Client: The target is a pterin-binding domain-containing protein from Candidatus Yanofskybacteria, and the binder is a nanobody. Residues are numbered sequentially along each chain as shown.
Target sequence: MIQIVPSILTNSSEEFEKMMHLIEPHFSSVHLDIADGVFVPNTTIKGIDELEKTRTPLKMAVHLMVWEPENTLETWLNTGVETLIFHIESTGKMDELIIKTREKGKRVGIAINPDTSSEAVGPFVNKIDFVHFMTVNPGFYGSEFKEEVLGKIKDFSQQYPDIEIWVDGGIDLTTAKKVVESGADVLIVGSYFFKQSQDFGEALENMKKVVS
Starting nanobody: QVQLVESGGGLVQPGGSLRLSCAASGSISNFPRNGWYRQAPGKQRELVAHILRRGFTNYADSVKGRFTISRDNAKNTVYLQMNSLKPEDTAVYYCNEIRPPDGDGSPGGDDYEDSWGQGTQVTVSS

Here is the predicted structure of the unmutated complex.
């Protein structure tokens, strides 16, 4: 019922390859964070060359924390990634992004930052596959889980019960249940796996128990 | 090259208010992001607040609800309104901007560059 997807946030192509290797035995999907240092103050790998070099069976979702992603959209559309996620705050051309992404047979999500009202997504909700709620400030090291976002998720889930909800940021054994109870369908989990766990299989089973 | 000059710092009592200004030497209307950072003695520089060109804002947890960032494109100035100041807000405050690329940018935003002001001291003491 609840899907748990590992996320990769790195500025090193070598680290990306290691993280993909660690994920592949345990998961069928991966969430790749791409940050340009403009939309958020952090910069990651660019992702395109890394994806071409790392042939993987994993279903890939790319979370674009980039300013005006329409400027690089065609490059992403020509990759094998299944899902693109655009921030509502990053562009004035969201309709164009949605249309072009869906024309290529890819899923599209809209991400919103903790302080952004879910009303900003309203014009697009019937055109997209899911809404992606950030529960931390994106791209910042050490950003804390923002409990106030849980109310926003709950309100959105009640208003749009048929729309899939992804939640990203600060998800661990103490926050996962709260996030699910607020209406999340997909949990995007980063540091819990890569910084806080010695065994991905055990860590995954522990989180499944908490959210079951 | 746009230059940034901070002003409005000073000494204030706990619970007081200050308004910082960051004046740019040129137009800021096309800059994707403007912001304020601070650095306390012996600490790393930390984000205080950002404002995107589209008007969306982001705040550090420690200042949310007390500080407000804004832009005035006509004056080429970014402001930080600081209310309910605490001793832990004592720091040098730096304004920052992200400059747009001069030509065709590469995917992922690698042509953007940061600019920083020289800083203004804020001291909150009893």
């Amino acid at each position: 019922m609840i899907q748990i997807v590992p996320s990769i946030l790195t500025n090193s192509s070598e680290e990306f390859e290691k993280m993909m290797h660690l994920i592949e035995p345990h998961f069928s999907s991966v969430h790749l964070d791409i940050a340009d240092g403009v939309f958020v103050p952090n910069t990651t790998i660019k992702g395109i060359d890394e994806l071409e070099k790392t042939r993987t069976p994993l279903k890939m979702a790319v979370h674009l924390m980039v300013w005006e992603p329409e400027n690089t959209l065609e490059t992403w559309l020509n990759t094998g990634v299944e899902t693109l996620i655009f921030h509502i705050e990053s562009t004035g051309k969201m309709d164009e992004l949605i249309i072009k992404t869906r024309e290529k047979g890819k899923r599209v999500g809209i991400a919103i930052n903790p302080d952004t009202s879910s009303e900003a997504v309203g014009p697009f909700v019937n055109k997209i596959d899911f809404v992606h709620f950030m529960t931390v400030n994106p791209g910042f090291y050490g950003s804390e889980f923002k409990e106030e976002v849980l109310g926003k998720i709950k309100d959105f889930s009640q208003q749009y019960p048929d729309i899939e909800i992804w939640v990203d940021g600060g998800i661990d054994l103490t926050t996962a249940k709260k996030v699910v109870e607020s209406g999340a369908d997909v949990l995007i989990v980063g540091s819990y796996f890569f910084k806080q766990s010695q065994d991905f299989g055990e860590a995954l089973e522990n989180m499944k128990k908490v959210v079951s | 090259q746009v230059q940034l000059v901070e002003s409005g710092g000073g000494l204030v009592q706990p619970g007081g208010s200050l308004r910082l200004s960051c004046a740019a030497s040129g137009s800021i209307s096309n800059f994707p992001r403007n912001g304020w950072y601070r650095q306390a003695p012996g600490k790393q520089r930390e984000l205080v607040a950002h404002i995107l060109r589209r008007g969306f804002t982001n705040y550090a947890d420690s200042v949310k609800g007390r500080f407000t960032i804004s832009r005035d494109n006509a004056k080429n100035t970014v402001y930080l309104q600081m209310n309910s100041l605490k001793p832990e807000d004592t720091a040098v405050y730096y304004c920052n901007e992200i400059r747009p690329p001069d030509g065709d940018g590469s995917p992922g935003g690698d042509d953007y560059e940061d600019s920083w002001g020289q800083g203004t001291q804020v001291t909150v003491s009893s």
How does the starting design sit?

Consultant: Everything here, poses and outcomes alike, is computed by a model rather than measured, so real binding remains unknown. In the predicted pose, CDR2 does most of the work. The binder's F56 rests against the target's E89 and T116, L52 reaches F39, W67 and E89, and R54 lies along W67, T91 and G92. In CDR1, P32 covers V38 and W67, while R33 hydrogen-bonds to the target's backbone. CDR3 adds I98 and Y112 against V38. Framework residues help too: L47 meets F140, and K64 forms salt bridges with D115 and E148.

Client: Take F56K/Y59H, both in CDR2. How does that mutant compare with the starting design?

Consultant: It is predicted to destabilize the complex severely, so the starting design remains the baseline. F56 sits on E89 and T116, while Y59 only grazes D115 and N137. With both replaced, the model settles on no reliable pose. A likely reason is that lysine, though it could attract E89, lacks the broad aromatic surface of phenylalanine.

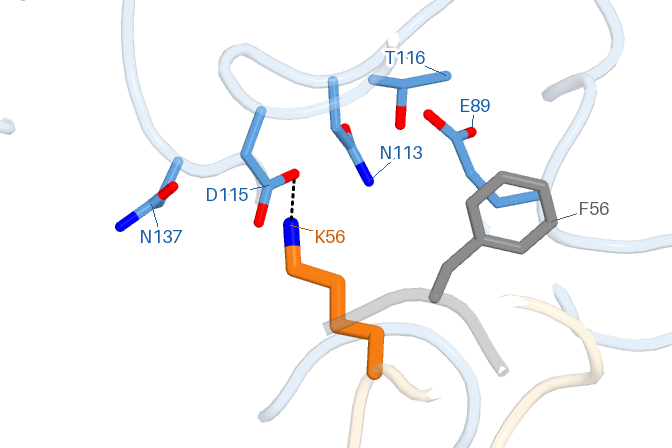
Close-up of F56K, with the old side chain in gray, the new one in orange and target residues including E89, D115 and T116 in blue. Here and below, any dashes link polar atoms that lie close in one sampled model; the description keeps to bonds found in a majority of the models.

Client: Next, P32V in CDR1, L52T and F56L in CDR2, and P107M in CDR3, all together?

Consultant: The calculation strongly disfavors this mutant, and the baseline is unchanged. P32, L52 and F56 all touch the target's greasy patch around V38, F39 and W67 or its neighbors E89 and T116; P107 has no steady contact. The new pose is unreliable, so the blame can't be divided. Threonine and leucine may simply offer too little hydrophobic or aromatic surface at 52 and 56.

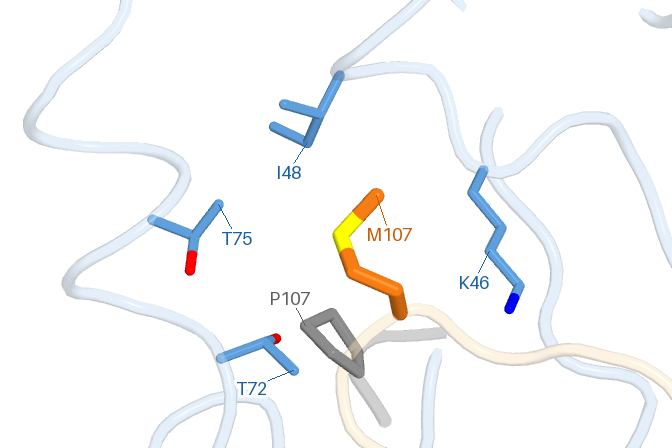
Close-up of P107M, laid onto the earlier design's pose, near target residues K46, I48, T72 and T75.

Client: What does R53G/N58S do, again in CDR2?

Consultant: It is expected to be a stronger binder, and it becomes the new baseline. On paper it gives things up: R53 loses its salt bridge with E68 and most of its contact with W67, and N58 loses a hydrogen bond to N137. In return, S58 rests on F140, and R33's side chain now bonds to the backbone of G37 instead of V40. The contacts don't clearly explain the gain; smaller side chains may ease crowding.

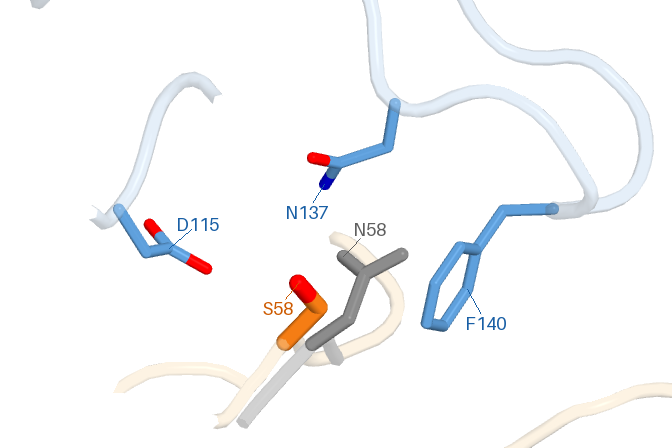
Close-up of N58S beside target residues D115, N137 and F140.

Client: On that baseline, consider G53A/S58Y in CDR2 with P107R/G109R in CDR3.

Consultant: This mutant is predicted to be a far weaker binder, so G53 and S58 stay. Yet it gains contacts: Y58 spreads over V40, P41, P138 and F140 and hydrogen-bonds to N113, A53 meets W67, R107 meets N71, and R109 reaches D36 and G37. Meanwhile F56 loses T116, and K64 loses its salt bridge with E148. Perhaps the added bulk shifts the binder off its better footing; a longer contact list is no guarantee of tighter predicted binding.

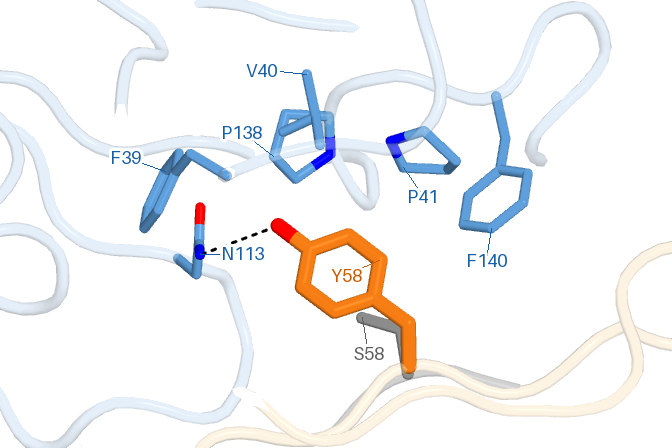
Close-up of S58Y, with the old binder laid onto the new pose, near target residues V40, P41, N113 and F140.

Client: How about F31V in CDR1, Y59H in CDR2, and P100R/D111V in CDR3?

Consultant: The calculation favors it, and all four replacements join the baseline. Positions 31, 100 and 111 make no steady target contact before or after, and residue 59 keeps its backbone hydrogen bond to N137. The one listed gain is D61's side chain bonding to the backbone of E144. That hardly accounts for the improvement, and no single replacement can claim it. Y59H also featured in the failed F56K mutant, which adds to the suspicion against K56.

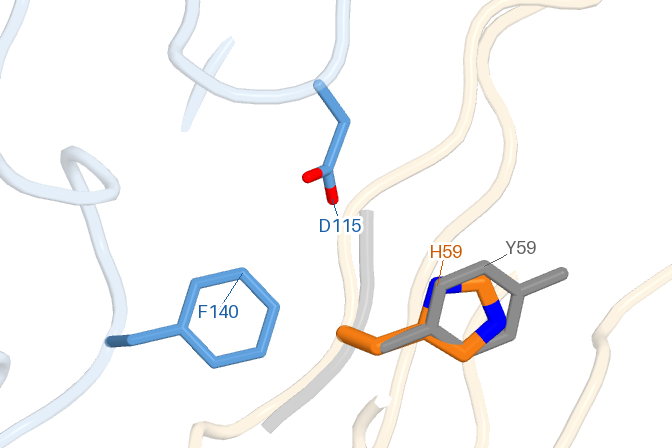
Close-up of Y59H near target residues D115 and F140.

Client: R33D in CDR1, with L52I, F56R and S58V in CDR2?

Consultant: A severe loss of stability is predicted, and the baseline holds. R33 had been bonding through its side chain to the backbone of G37 and V38 while resting on P41; L52 had covered F39, F56 had covered E89 and T116, and S58 had covered F140. None of this can be traced in the mutant, whose pose is unreliable. Aspartate is shorter than arginine and oppositely charged, so it probably can't replace R33's contacts, but the other three changes may share the blame.

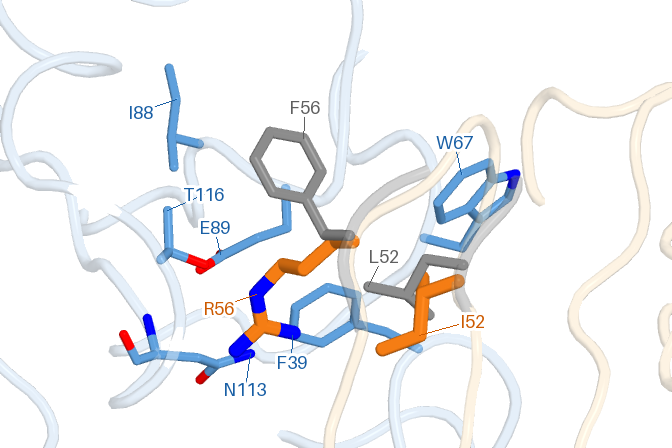
Close-up of F56R and L52I, laid onto the earlier design's pose, near target residues F39, W67, E89 and T116.

Client: Now four CDR2 replacements: H50S/L52I/F56W/H59R.

Consultant: This one is expected to be a weaker binder, and the baseline stands. I52 still meets F39, W56 keeps E89 and T116 and adds A120, and R59 trades a backbone hydrogen bond to N137 for a salt bridge with D115. S50 loses H50's light touch on F39 and F140. The clearest damage is next door, where R54 loses its contacts with W67 and T91. Tryptophan's extra size may be what disturbs the loop.

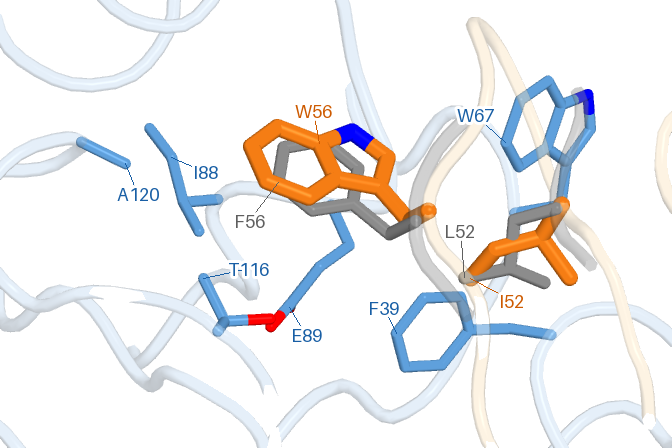
Close-up of F56W and L52I near target residues F39, E89, T116 and A120.

Client: What of R54L in CDR2 with D110P in CDR3?

Consultant: The prediction is essentially neutral, so the baseline is kept. R54's side chain hydrogen-bonds to the backbone of I88 and T91; L54 loses those bonds but still rests on W67 and T91. P110 only brushes N71, and D61 loses its bond to the backbone of E144. Leucine's hydrophobic contact may be enough to offset the missing polar ones.

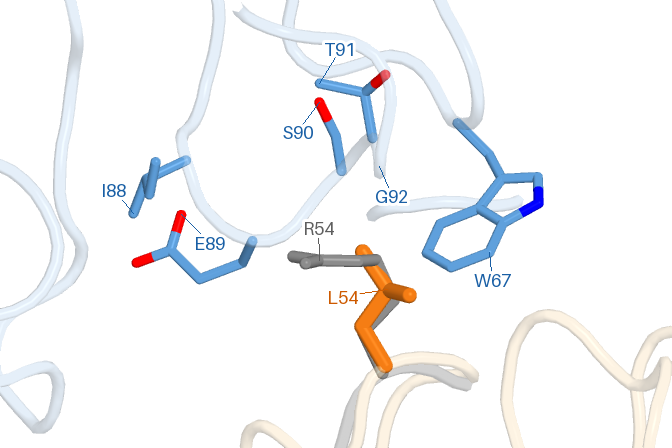
Close-up of R54L near target residues W67, I88, E89 and T91.

Client: And R54L/F56R in CDR2 together with I98T/Y112D in CDR3?

Consultant: Strongly disfavored by the calculation; the baseline remains. F56's hold on E89 and T116 and the grip of I98 and Y112 on V38 can no longer be read from a dependable pose. Since R54L has just appeared in a neutral mutant, suspicion falls on the other three, each of which puts a polar or charged group where a hydrophobic or aromatic one had been.

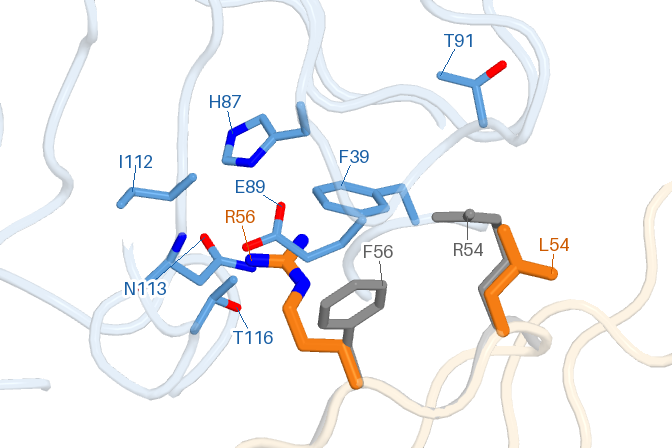
Close-up of F56R and R54L, laid onto the earlier design's pose, near target residues E89, T91, N113 and T116.

Client: R54L again, this time with G108D in CDR3?

Consultant: No meaningful change is predicted, and the baseline carries on. L54 again keeps W67 and T91 without arginine's hydrogen bonds to the backbone of I88 and T91. G108's faint touch on N71 becomes an equally faint one on K46, and D61 again loses its bond to E144. Two neutral results with different partners suggest that leucine is tolerated at 54.

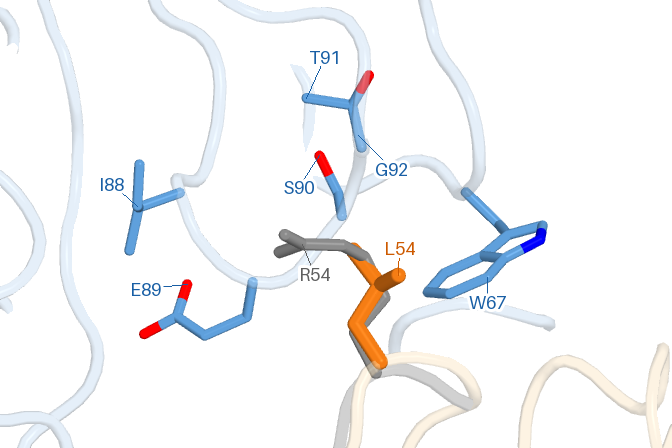
Close-up of R54L near target residues W67, I88, S90 and T91.

Client: Consider P32Y in CDR1, F56Y/S58A in CDR2 and Y112L in CDR3.

Consultant: The mutant is predicted to destabilize the complex, leaving the baseline in place. Y32 still covers V38 and W67, Y56 still covers E89 and T116, and A58 still meets F140. L112, however, hardly reaches V38, and R33 loses its hydrogen bonds to the backbone of G37 and V38. New contacts from H50 to F140 and L52 to W67 don't make up for it. Losing the polar anchoring at R33 is a plausible cause.

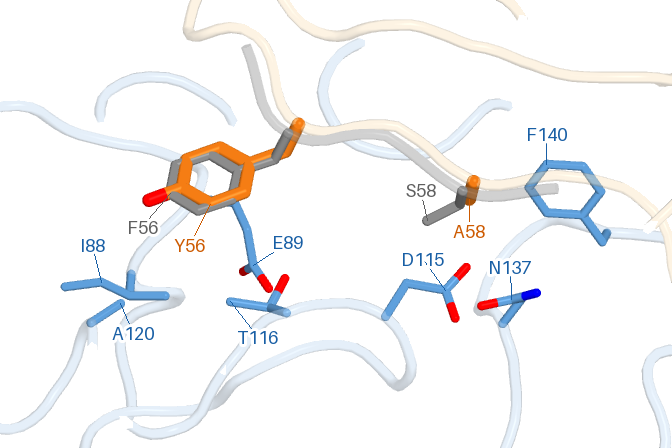
Close-up of F56Y and S58A near target residues E89, T116, N137 and F140.

Client: S58F in CDR2 plus G108P in CDR3?

Consultant: A weaker binder is expected, so S58 and G108 stay. F58 leaves F140 for N137, L47 and A60 also lose F140, and H59 loses its backbone hydrogen bond to N137. L52 gains W67, while P108 touches N71 as lightly as glycine did. The phenylalanine is probably too bulky for this spot.

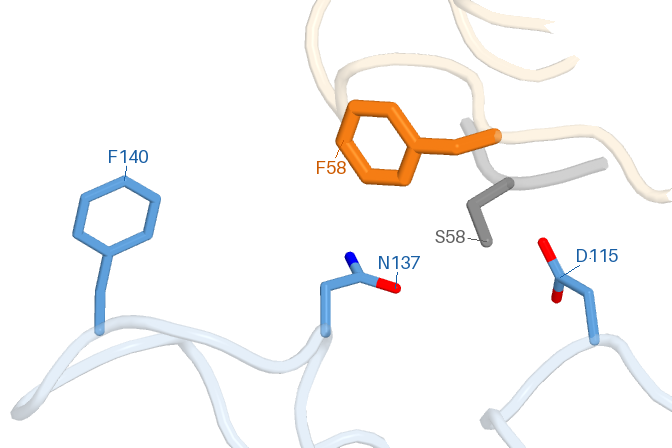
Close-up of S58F near target residues D115, N137 and F140.

Client: P32I in CDR1 with S58R in CDR2?

Consultant: This pair is predicted to destabilize the complex badly, and the baseline survives. Oddly, I32 still covers V38 and W67, R58 still lies on F140, and L52 gains W67. What goes is R33's bond to the backbone of G37 and its contact with P41. Those losses seem too small to explain so large a drop.

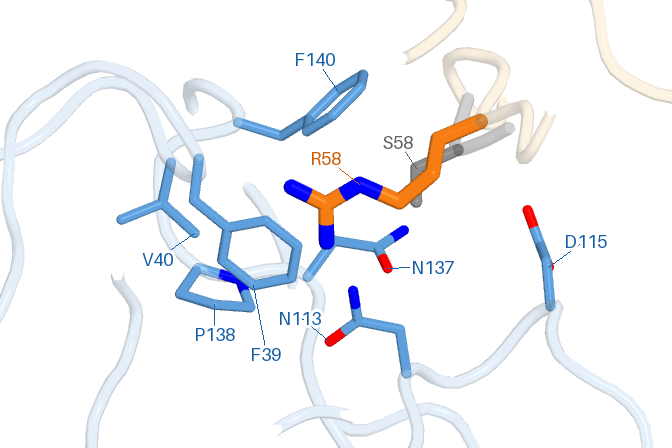
Close-up of S58R near target residues V40, N113, N137 and F140.

Client: Then G53R/R54H in CDR2 and G108Q/D110T in CDR3?

Consultant: Disfavored, with the baseline unchanged. R53 restores the starting residue, along with its W67 contact and E68 salt bridge, and L52 gains W67 and E89. H54, though, keeps only T91, D61 loses its bond to E144, and neither Q108 nor T110 makes steady contact. L54 was tolerated without arginine's hydrogen bonds, so the missing contact between residue 54 and W67 may matter more.

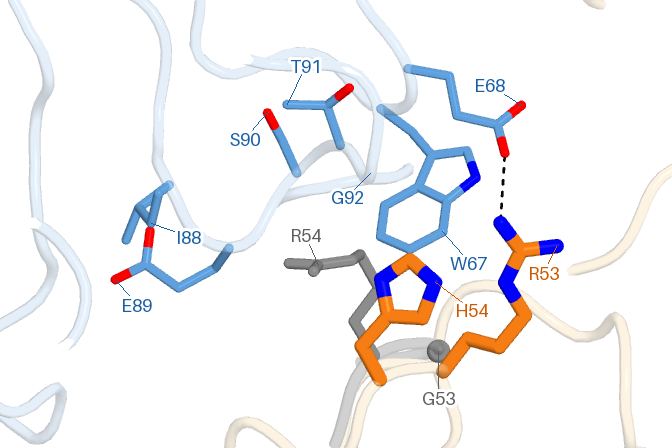
Close-up of R54H and G53R near target residues W67, E68, I88 and T91.

Client: H50V/R54K/S58K in CDR2 with G108A in CDR3?

Consultant: The predicted loss is large, and the baseline stays. H50 and G108 had only light contacts, whereas R54 held W67 and T91 and S58 rested on F140. The mutant yields no trustworthy pose. As with R58, a long charged side chain at 58 may suit the aromatic F140 poorly, though the four changes can't be separated.

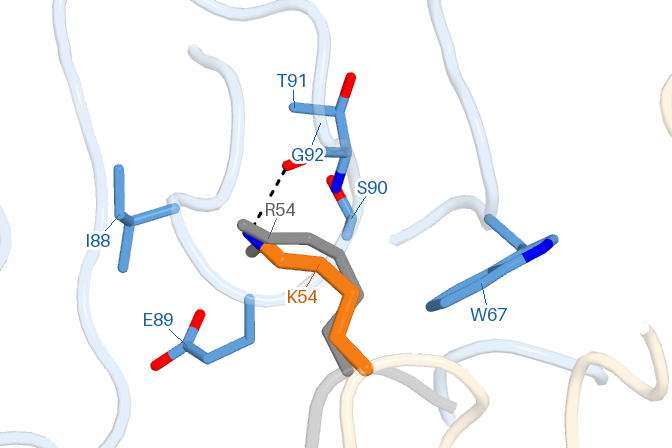
Close-up of R54K near target residues W67, I88, E89 and T91.

Client: F56R/H59W, both in CDR2?

Consultant: It is expected to be a much weaker binder; the baseline is retained. F56's contact with E89 and T116 and H59's backbone bond to N137 both vanish into an uncertain pose. Every mutant carrying a lysine or arginine at 56 has fared this badly, which hints that charge can't stand in for the aromatic ring.

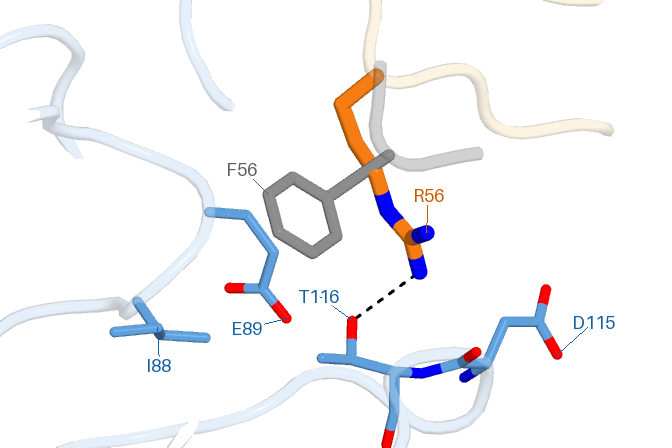
Close-up of F56R near target residues I88, E89, D115 and T116.

Client: In CDR3, I98R/Y112F?

Consultant: The calculation disfavors it, and the baseline keeps both residues. I98 had rested on V38; R98 instead hydrogen-bonds through its side chain to the backbone of G37 and P41. F112 holds V38 and adds G37. Exchanging a hydrophobic contact for polar ones at 98 may be the poorer bargain, but Y112F isn't cleared.

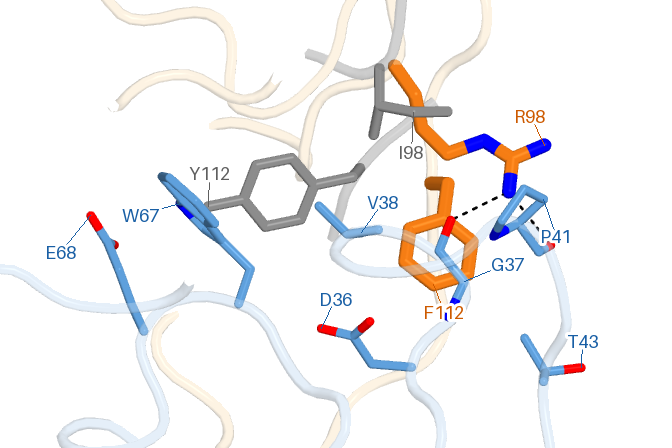
Close-up of Y112F and I98R near target residues G37, V38 and P41.

Client: And L52N/G53M/T57H in CDR2 with G108S in CDR3?

Consultant: Weaker binding is predicted, so the baseline stands. N52 leaves F39 for W67 and a side-chain bond to the backbone of E89, M53 also meets W67, and H50 gains F140. H57 touches D115 as faintly as threonine did, and S108 loses N71. Polar asparagine may be a poor substitute for leucine beside F39.

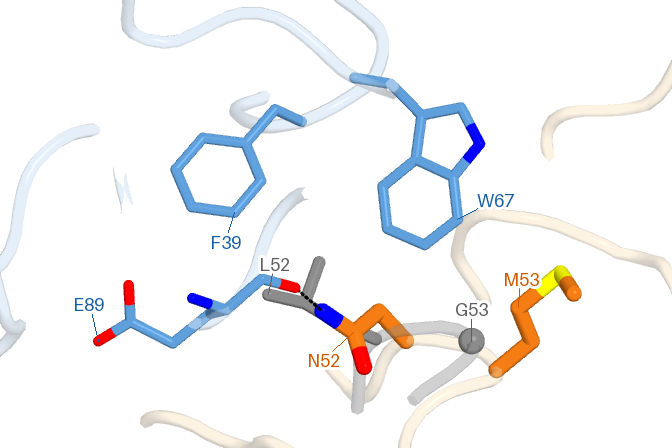
Close-up of L52N and G53M near target residues F39, W67 and E89.

Client: Which design comes out on top, and what does this target want from a binder?

Consultant: The best is the baseline set by F31V/Y59H/P100R/D111V on top of R53G/N58S. It is predicted to bind far more strongly than the starting design.
Final nanobody: QVQLVESGGGLVQPGGSLRLSCAASGSISNVPRNGWYRQAPGKQRELVAHILGRGFTSHADSVKGRFTISRDNAKNTVYLQMNSLKPEDTAVYYCNEIRRPDGDGSPGGDVYEDSWGQGTQVTVSS

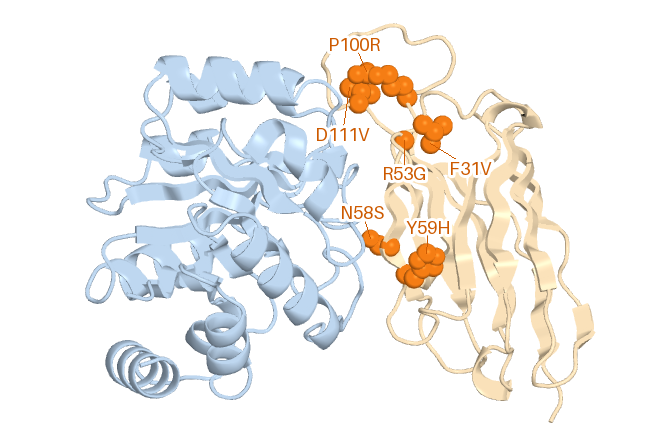
The whole final complex, with the target in pale blue, the binder in pale orange and the side chains that differ from the start as orange spheres.

Consultant: The predictions favor an aromatic residue at 56, against E89 and T116. Phenylalanine does best there; tyrosine and tryptophan keep the contact but came in weaker mutants, while lysine, arginine and leucine came in very poor ones. Hydrophobic residues are favored at 52 beside F39 and at 98 beside V38, with the original proline at 32 and tyrosine at 112. R33 looks valuable for bonding to the loop backbone at G37 and V38. Position 54 accepts arginine or leucine, both of which cover W67 and T91.

Small residues are favored at 53 and 58: glycine and serine arrived together in an improved design, and every later change at either site came in a weaker mutant. Avoid bulk or charge at 58 beside F140, and don't chase extra contacts for their own sake. Most mutants combined several replacements, so these remain leanings, best tested one residue at a time.